Mutating a minibinder against a bacterial cytotoxin

This site on a bacterial cytotoxin posed a mixed chemical problem. Aromatic and aliphatic side chains lay among charged ones, spread over helices, loops and a strand. Any partner covering such a surface has to displace water from the nonpolar groups while leaving the polar ones satisfied. All structures and binding effects described here were predicted by computation, and none was measured.

Target sequence: MISRNFIIPKSIQKKLKKFPKEIRAKFYWALGILLKNPSYPSLRHKKIESSEDLWEFSITMNYRAVYKLLNENTVLITNIGTHDIL

Starting binder, 91 residues: GEEEVDEDDIVFSAKREEENPKIFIKGMAEVIRDFVKEQRKKGKSPKEIKKGLRAKFKDFEKDLPPDERREFIEILDKLLDKIIKEIEEEQ

Computed backbone of the complex, before any changes:
């Protein structure tokens, strides 16, 4: 049985509240997809080549999230925003 | 900082074998409840609220694989019905 912890810092929670409500819900749905099938095409899940431990995935066509893999089982959300800002 | 967990942080534990991890349900329910309360303050009926919320998720549903899309729609409908009923009973 493999489990994974998702950490959403207070700063990210504040960003989520400023986004449209449907984006907040889609963020949580995207986390579930990431857990179940990280290779799912719409996630466009990839490692950020300029960083040793940062990854990104899509919430929607325009919204993306960045996370740091703290250890083999812990995902820390470090940023969320639109494509233009990220 | 970004490497330390603060007690105000939201922490979820999920297992890969779960088809609809609790992360989705808790997060979605919170958003749906806020939406329903906002729409009722605007005088919207339960039917109007349900139709409006489904419309906001229409494009997202198309991005999901067929299995996930069906599951998402079922969860959304059930959460909506439950939340609308709870808010009506609070009157």
């Amino acid at each position: 049985m493999i489990s994974r912890n998702f950490i959403i810092p207070k700063s990210i929670q504040k960003k989520l509240k400023k986004f449209p409500k449907e984006i907040r819900a889609k963020f949580y749905w995207a986390l579930g997809i990431l857990l179940k099938n990280p290779s799912y095409p719409s996630l466009r899940h990839k490692k950020i080549e300029s960083s040793e431990d940062l990854w990104e995935f899509s919430i929607t066509m325009n919204y993306r999230a960045v996370y740091k893999l703290l250890n083999e089982n812990t995902v820390l959300i470090t940023n969320i925003g639109t494509h233009d800002i990220l | 900082g970004e490497e330390e967990v603060d007690e105000d942080d939201i922490v979820f534990s999920a297992k890969r074998e779960e088809e609809n991890p609790k992360i989705f349900i808790k997060g979605m329910a919170e958003v749906i409840r806020d939406f329903v309360k906002e729409q009722r303050k605007k005088g919207k009926s339960p039917k109007e609220i349900k139709k409006g919320l489904r419309a906001k998720f229409k494009d997202f549903e198309k991005d999901l694989p067929p299995d996930e899309r069906r599951e998402f729609i079922e969860i959304l409908d059930k959460l909506l019905d439950k939340i609308i009923k709870e808010i009506e009973e609070e009157q």

The starting binder had no reliable predicted placement on the target. Each mutant was made from the best design up to that point, the incumbent, and compared with it.

1. Where F12L, S13L and F24L were made, predicted affinity slipped. The first two lay in the binder's strand and the third in its first helix. Two aromatic rings and a hydroxyl gave way to leucines, but neither design docked convincingly, so contacts could not explain the decline.

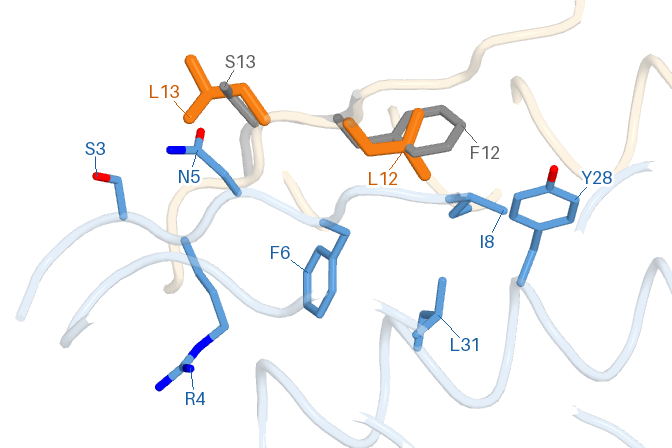
F12L and S13L near target N5, F6, I8 and Y28, with old side chains gray, new ones orange and target residues blue. Throughout, dashed lines are the polar contacts of just the one model drawn; the discussion ignores those that don't recur across predictions.

2. The verdict on F12S and P65V was reduced predicted binding. The strand lost a large nonpolar group, and the loop after the binder's second helix lost a rigid proline. Placement again remained uncertain, and the starting design stayed the incumbent.

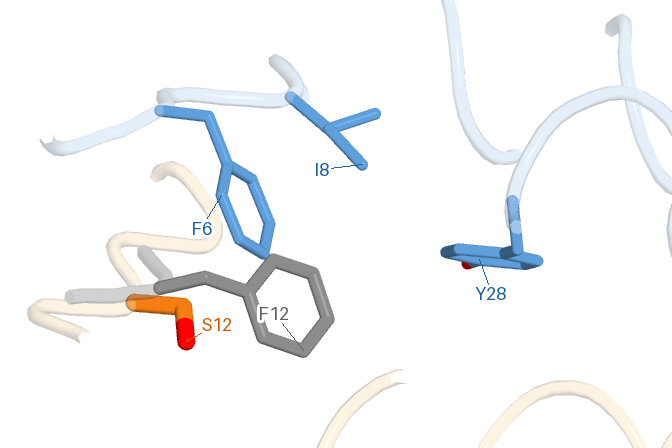
F12S with target F6, I8 and Y28.

3. Note on E4G, D63K and L64Q: predicted binding went up sharply, and a credible complex appeared. Binder K63, ending the second helix, made a backbone hydrogen bond to target S42. In the following loop, Q64 hydrogen-bonded to target W29 and made a backbone hydrogen bond to target Y40. G4, near the binder's N terminus, had no lasting contact. Glutamine offers polar groups that leucine lacks, which may have helped fix the orientation, though no mutation was tested alone. All three were carried forward.

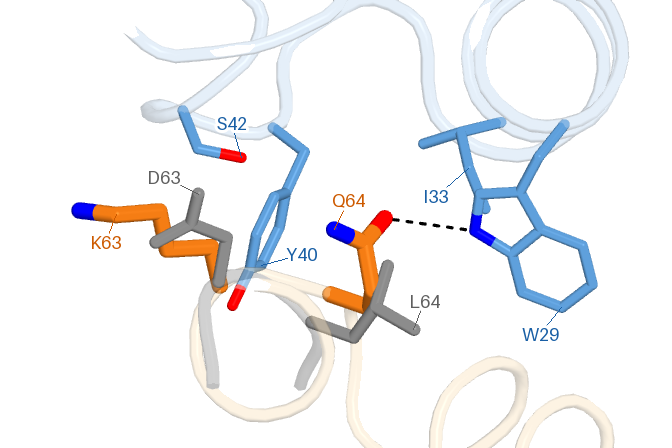
L64Q and D63K with target W29, I33, Y40 and S42.

4. The R16N and G27F variant was predicted to bind better and became the incumbent. In the binder's first helix, G27 had only grazed target A25, whereas F27 lay against target R24, A25 and Y28. Neighboring binder M28 also gained contact with A25. Loop position 16 made no steady contact before or after. The ring probably covered surface that glycine had left open, although its effect was not isolated.

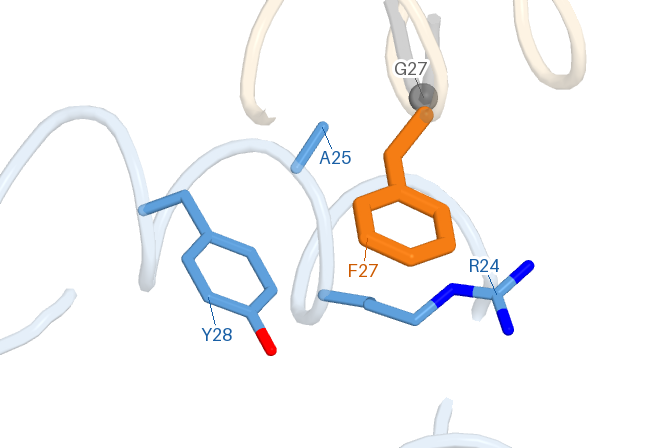
G27F with target R24, A25 and Y28.

5. With F12M and P65M, the binder likely ranked above the incumbent, and both were kept. M12 preserved the strand's backbone pairing with target F6 and its contacts with target Y28, L31 and L35, giving up only G32. A flexible methionine may have fitted this nonpolar patch more easily than a ring. Loop P65 had rested on target I33 and Y40; M65 rested on Y40 and P41 and added a backbone hydrogen bond to Y40. Binder E68 also gained packing and a hydrogen bond with Y40, while K63 and Q64 lost their backbone bonds to the target.

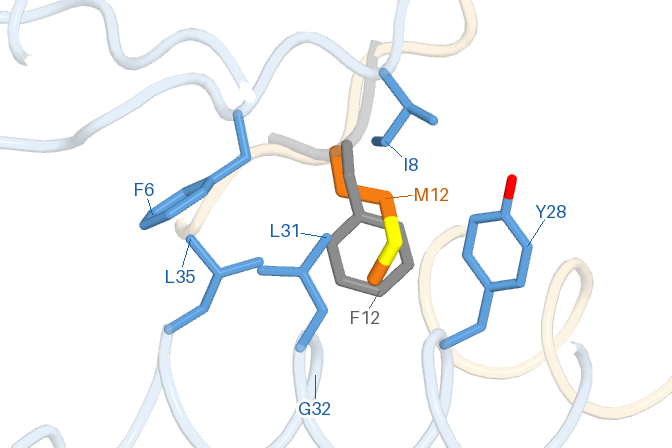
F12M with target F6, Y28, L31, G32 and L35.

6. Where D9Y, N20M and E71I were made, modelled affinity fell. Loop D9 had fitted against target I7 and P9, but tyrosine only brushed the area, and binder D8 lost its backbone bond to target Q13. In the third helix, I71 largely gave up the contact E71 had made with target W29. M20, in the first helix, gained contacts with target Y28, L31 and G32, but these apparently did not offset the losses.

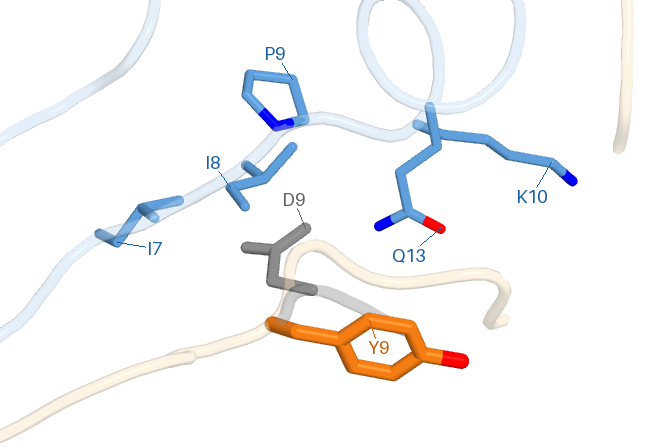
D9Y with target I7, I8, P9 and Q13.

7. The verdict on V5A and E71L was essentially unchanged predicted binding, so the incumbent stayed. Alanine in the binder's N-terminal loop still touched target I7, and leucine in the third helix still lay on target W29. Position 71 therefore seemed not to need a charge.

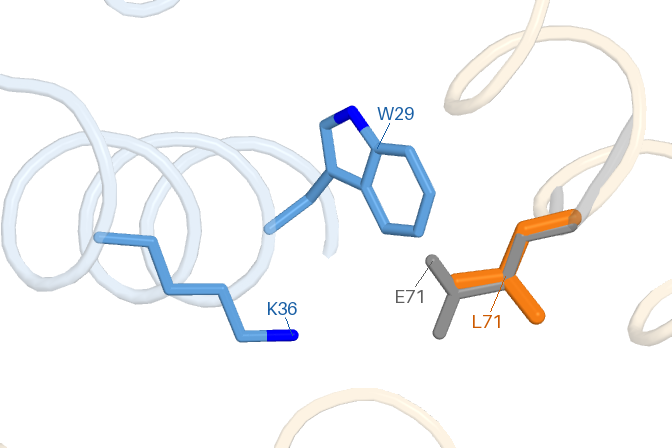
E71L with target W29 and K36.

8. Note on A14L and F60Y: computed binding stayed about level, and neither was adopted. Just past the binder's strand, A14 had paired its backbone with target R4; leucine exchanged that bond for contacts with target L35 and K36, perhaps an even trade. In the second helix, Y60 covered target K26 and W29 as F60 had, with no evident benefit from its hydroxyl.

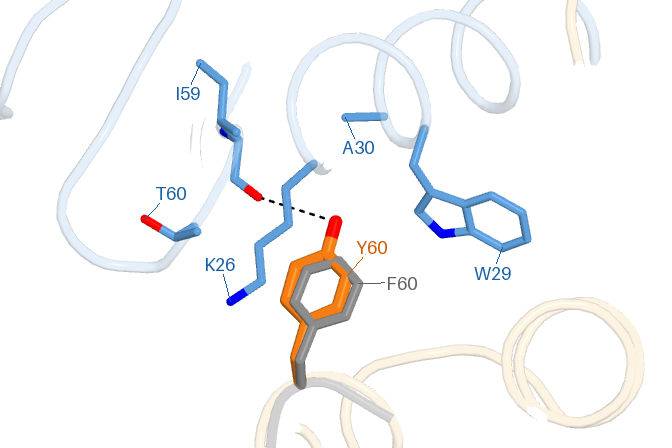
F60Y with target K26 and W29.

9. The E2L and E68G variant was predicted to bind far worse and was dropped. In the binder's third helix, E68 had lain on target I33 and Y40 and hydrogen-bonded to Y40. Glycine scarcely reached the target, and binder Q64 lost its hydrogen bond to target W29. L2, in the N-terminal loop, gained a contact with target N5. The likelier cause was position 68, where glycine removed a contacting side chain and may have loosened the helix.

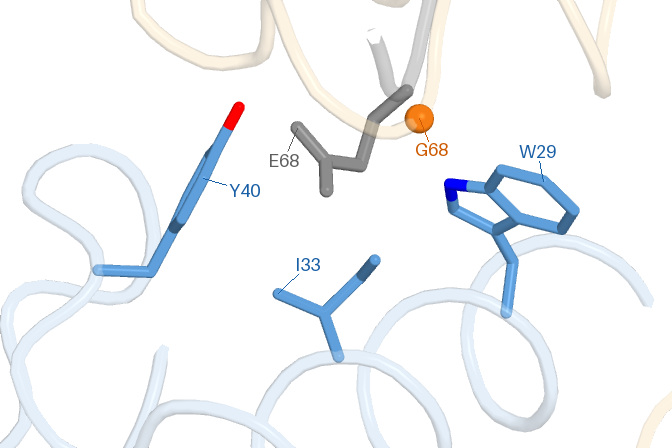
E68G with target W29, I33 and Y40.

10. With K15D, M65P and I73R, the binder likely ranked alongside the incumbent, which was retained. Loop residue 15 exchanged contact with target S3 for a salt bridge to target R4, while position 73 in the third helix stayed out of the interface. Proline returned to target I33 and Y40, and binder K63 formed backbone bonds to target Y40 and S42. Binder E68 lost its hydrogen bond to Y40. The region seemed to allow alternative arrangements of similar worth.

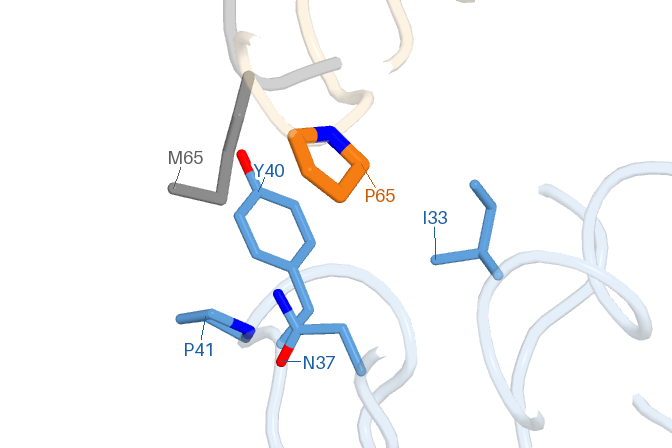
M65P with target I33, Y40 and P41.

11. Where E3P, A14L and K56R were made, predicted affinity was roughly preserved, and the incumbent stood. Binder loop position 3 remained clear of the target. L14 again traded the backbone bond with target R4 for contacts with target L35 and K36. In the second helix, arginine kept lysine's salt bridge to target E22, suggesting that either positive side chain could serve.

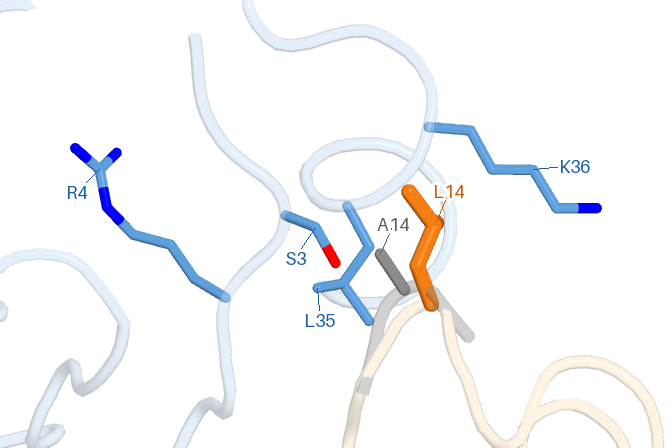
A14L with target R4, L35 and K36.

12. The verdict on G4D, N20Q and E68R was greatly reduced predicted binding. Loop D4 lost glycine's faint contact with target I7, and Q20 in the first helix settled against target L35. R68 lost glutamate's hold on target I33 and Y40, only skimming W29, G32, I33 and K36. Length alone evidently did not suffice at 68, and a positive charge near target K36 may have added repulsion.

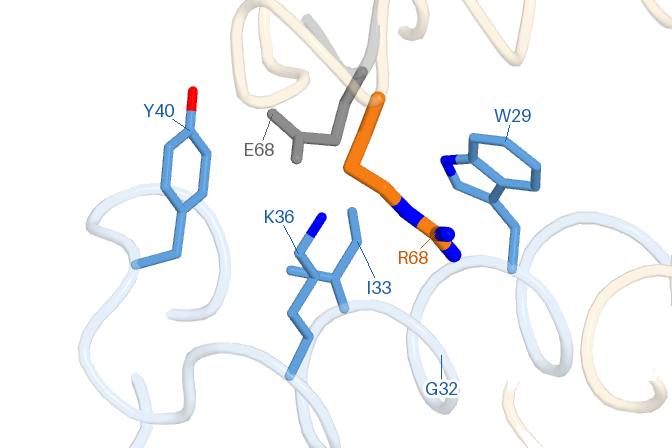
E68R with target W29, I33, K36 and Y40.

13. Note on D8G and M65P: predicted binding barely moved, and neither was kept. Loop G8 lost contact with target K10 but retained the backbone bond to target Q13. P65 again lay on target I33 and Y40, and binder K63 and Q64 regained backbone bonds. Binder E68 left Y40 for target W29 while staying on I33, so its Y40 hydrogen bond appeared dispensable. Two neutral returns to proline hinted that F12M had mattered more in mutant 5, though both came with other mutations.

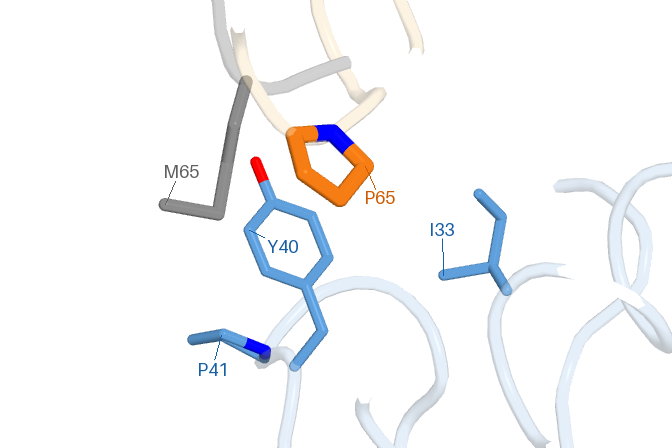
M65P with target I33, Y40 and P41.

14. The F57E and F72W variant was expected to bind much more weakly and was discarded. In the binder's second helix, F57 had packed against target K26, whereas glutamate made no steady contact, despite its complementary charge. In the third helix, W72 kept the contact with target W29 and added G32. Lost nonpolar coverage at 57 or crowding by the larger ring at 72 could each have been responsible.

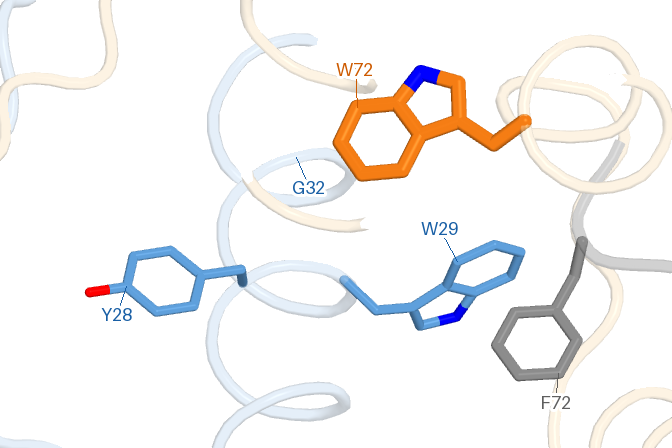
F72W with target Y28, W29 and G32, the old binder laid onto the new pose.

15. With M28A and K56A, the binder likely ranked below the incumbent. Alanine in the first helix hardly reached target A25, which methionine had covered. Alanine in the second helix abolished the salt bridge to target E22. Both truncations removed an interaction, and their costs could not be separated.

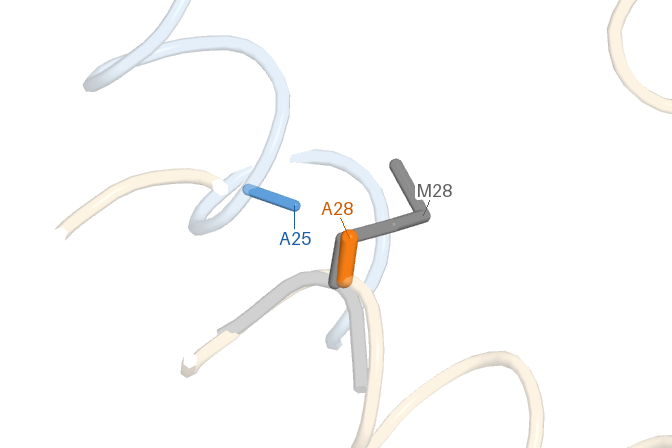
M28A with target A25.

16. Where I23V and E68G were made, modelled affinity dropped steeply. Valine in the first helix kept isoleucine's contact with target Y28. G68 lost target I33 and Y40, merely brushing W29, and binder M65 no longer packed against Y40. A second large loss with E68G, beside a conservative companion, strengthened the case against glycine here.

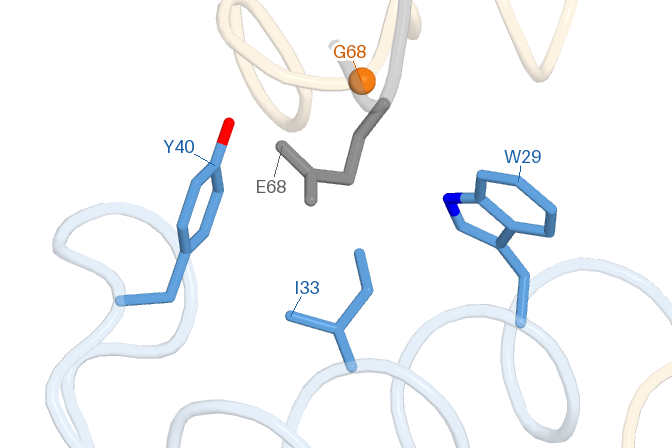
E68G with target W29, I33 and Y40.

17. The verdict on F24L and E30L was severely reduced predicted binding, with no dependable docking left. Both lay in the binder's first helix, where F24 had spanned target A25, Y28 and W29, and E30 had formed a salt bridge with target R24. Leucine could supply neither the broad ring nor the charge. F24L had also appeared in the weaker mutant 1, but was never tested alone.

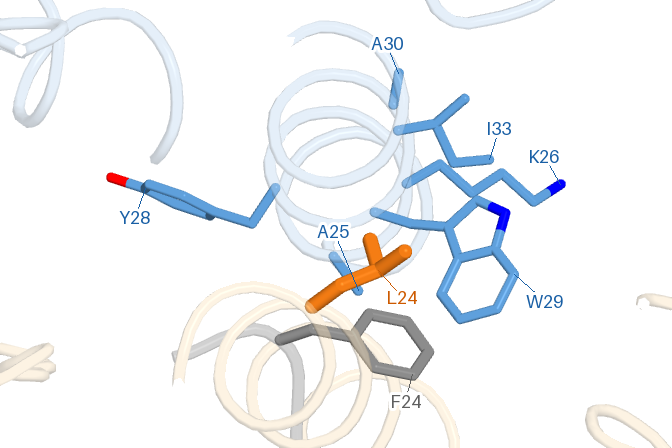
F24L with target A25, Y28 and W29, the variant laid onto the earlier design's pose.

18. Note on D9E, K63P and Q64L: predicted binding went down markedly. Loop E9 kept target I7 but lost P9. P63 left target M61 for S42 and a backbone bond to Y40. L64 lay on target W29 and Y40 and also made a backbone bond to Y40, but lost glutamine's hydrogen bond to W29. Binder E68 lost its I33 contact and Y40 hydrogen bond. Proline may have distorted the end of the second helix, and the added nonpolar contact apparently did not compensate.

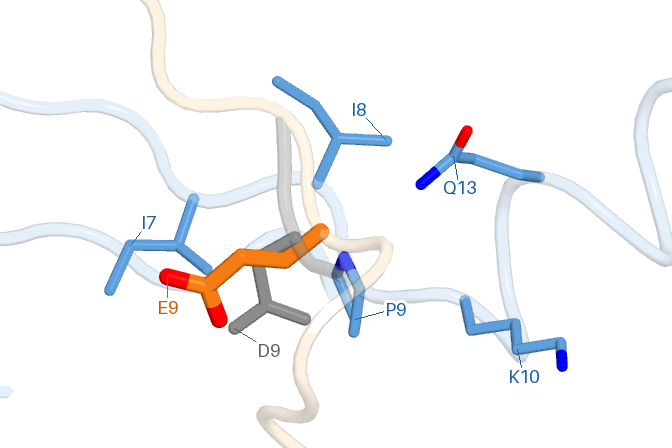
D9E with target I7, P9 and Q13.

The best design overall was mutant 5, carrying E4G, F12M, R16N, G27F, D63K, L64Q and P65M. It was predicted to bind far better than the start, with a confidently modelled interface.

Final sequence: GEEGVDEDDIVMSAKNEEENPKIFIKFMAEVIRDFVKEQRKKGKSPKEIKKGLRAKFKDFEKKQMPDERREFIEILDKLLDKIIKEIEEEQ

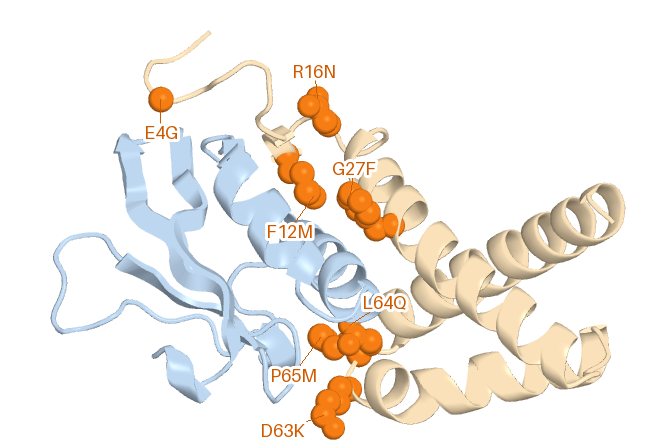
The final complex, with the target pale blue, the binder pale orange and side chains that differ from the start as orange spheres.

For this target, the predictions favored a binder strand paired through I10 and M12 with target I8 and F6, with methionine at 12 reaching target Y28, L31 and L35. They favored aromatic binder residues at 24, 27, 57, 60 and 72, plus methionine at 28, covering the target helix around A25, K26, Y28 and W29. At the rim, binder E30, D34 and K56 (or R56) complemented target R24, K21 and E22. Near target W29, I33 and Y40, the preferred binder residues were glutamine at 64 and glutamate at 68, with either methionine or proline at 65.

The predictions most consistently disfavored glycine or arginine at binder position 68. With less certainty, since mutations came in groups, they argued against removing the rings at 24 and 57, enlarging 9 or 72, shortening 28 and 56, removing the charge at 30, and combining proline at 63 with leucine at 64. They favored preserving this arrangement over adding nonpolar contacts at its expense.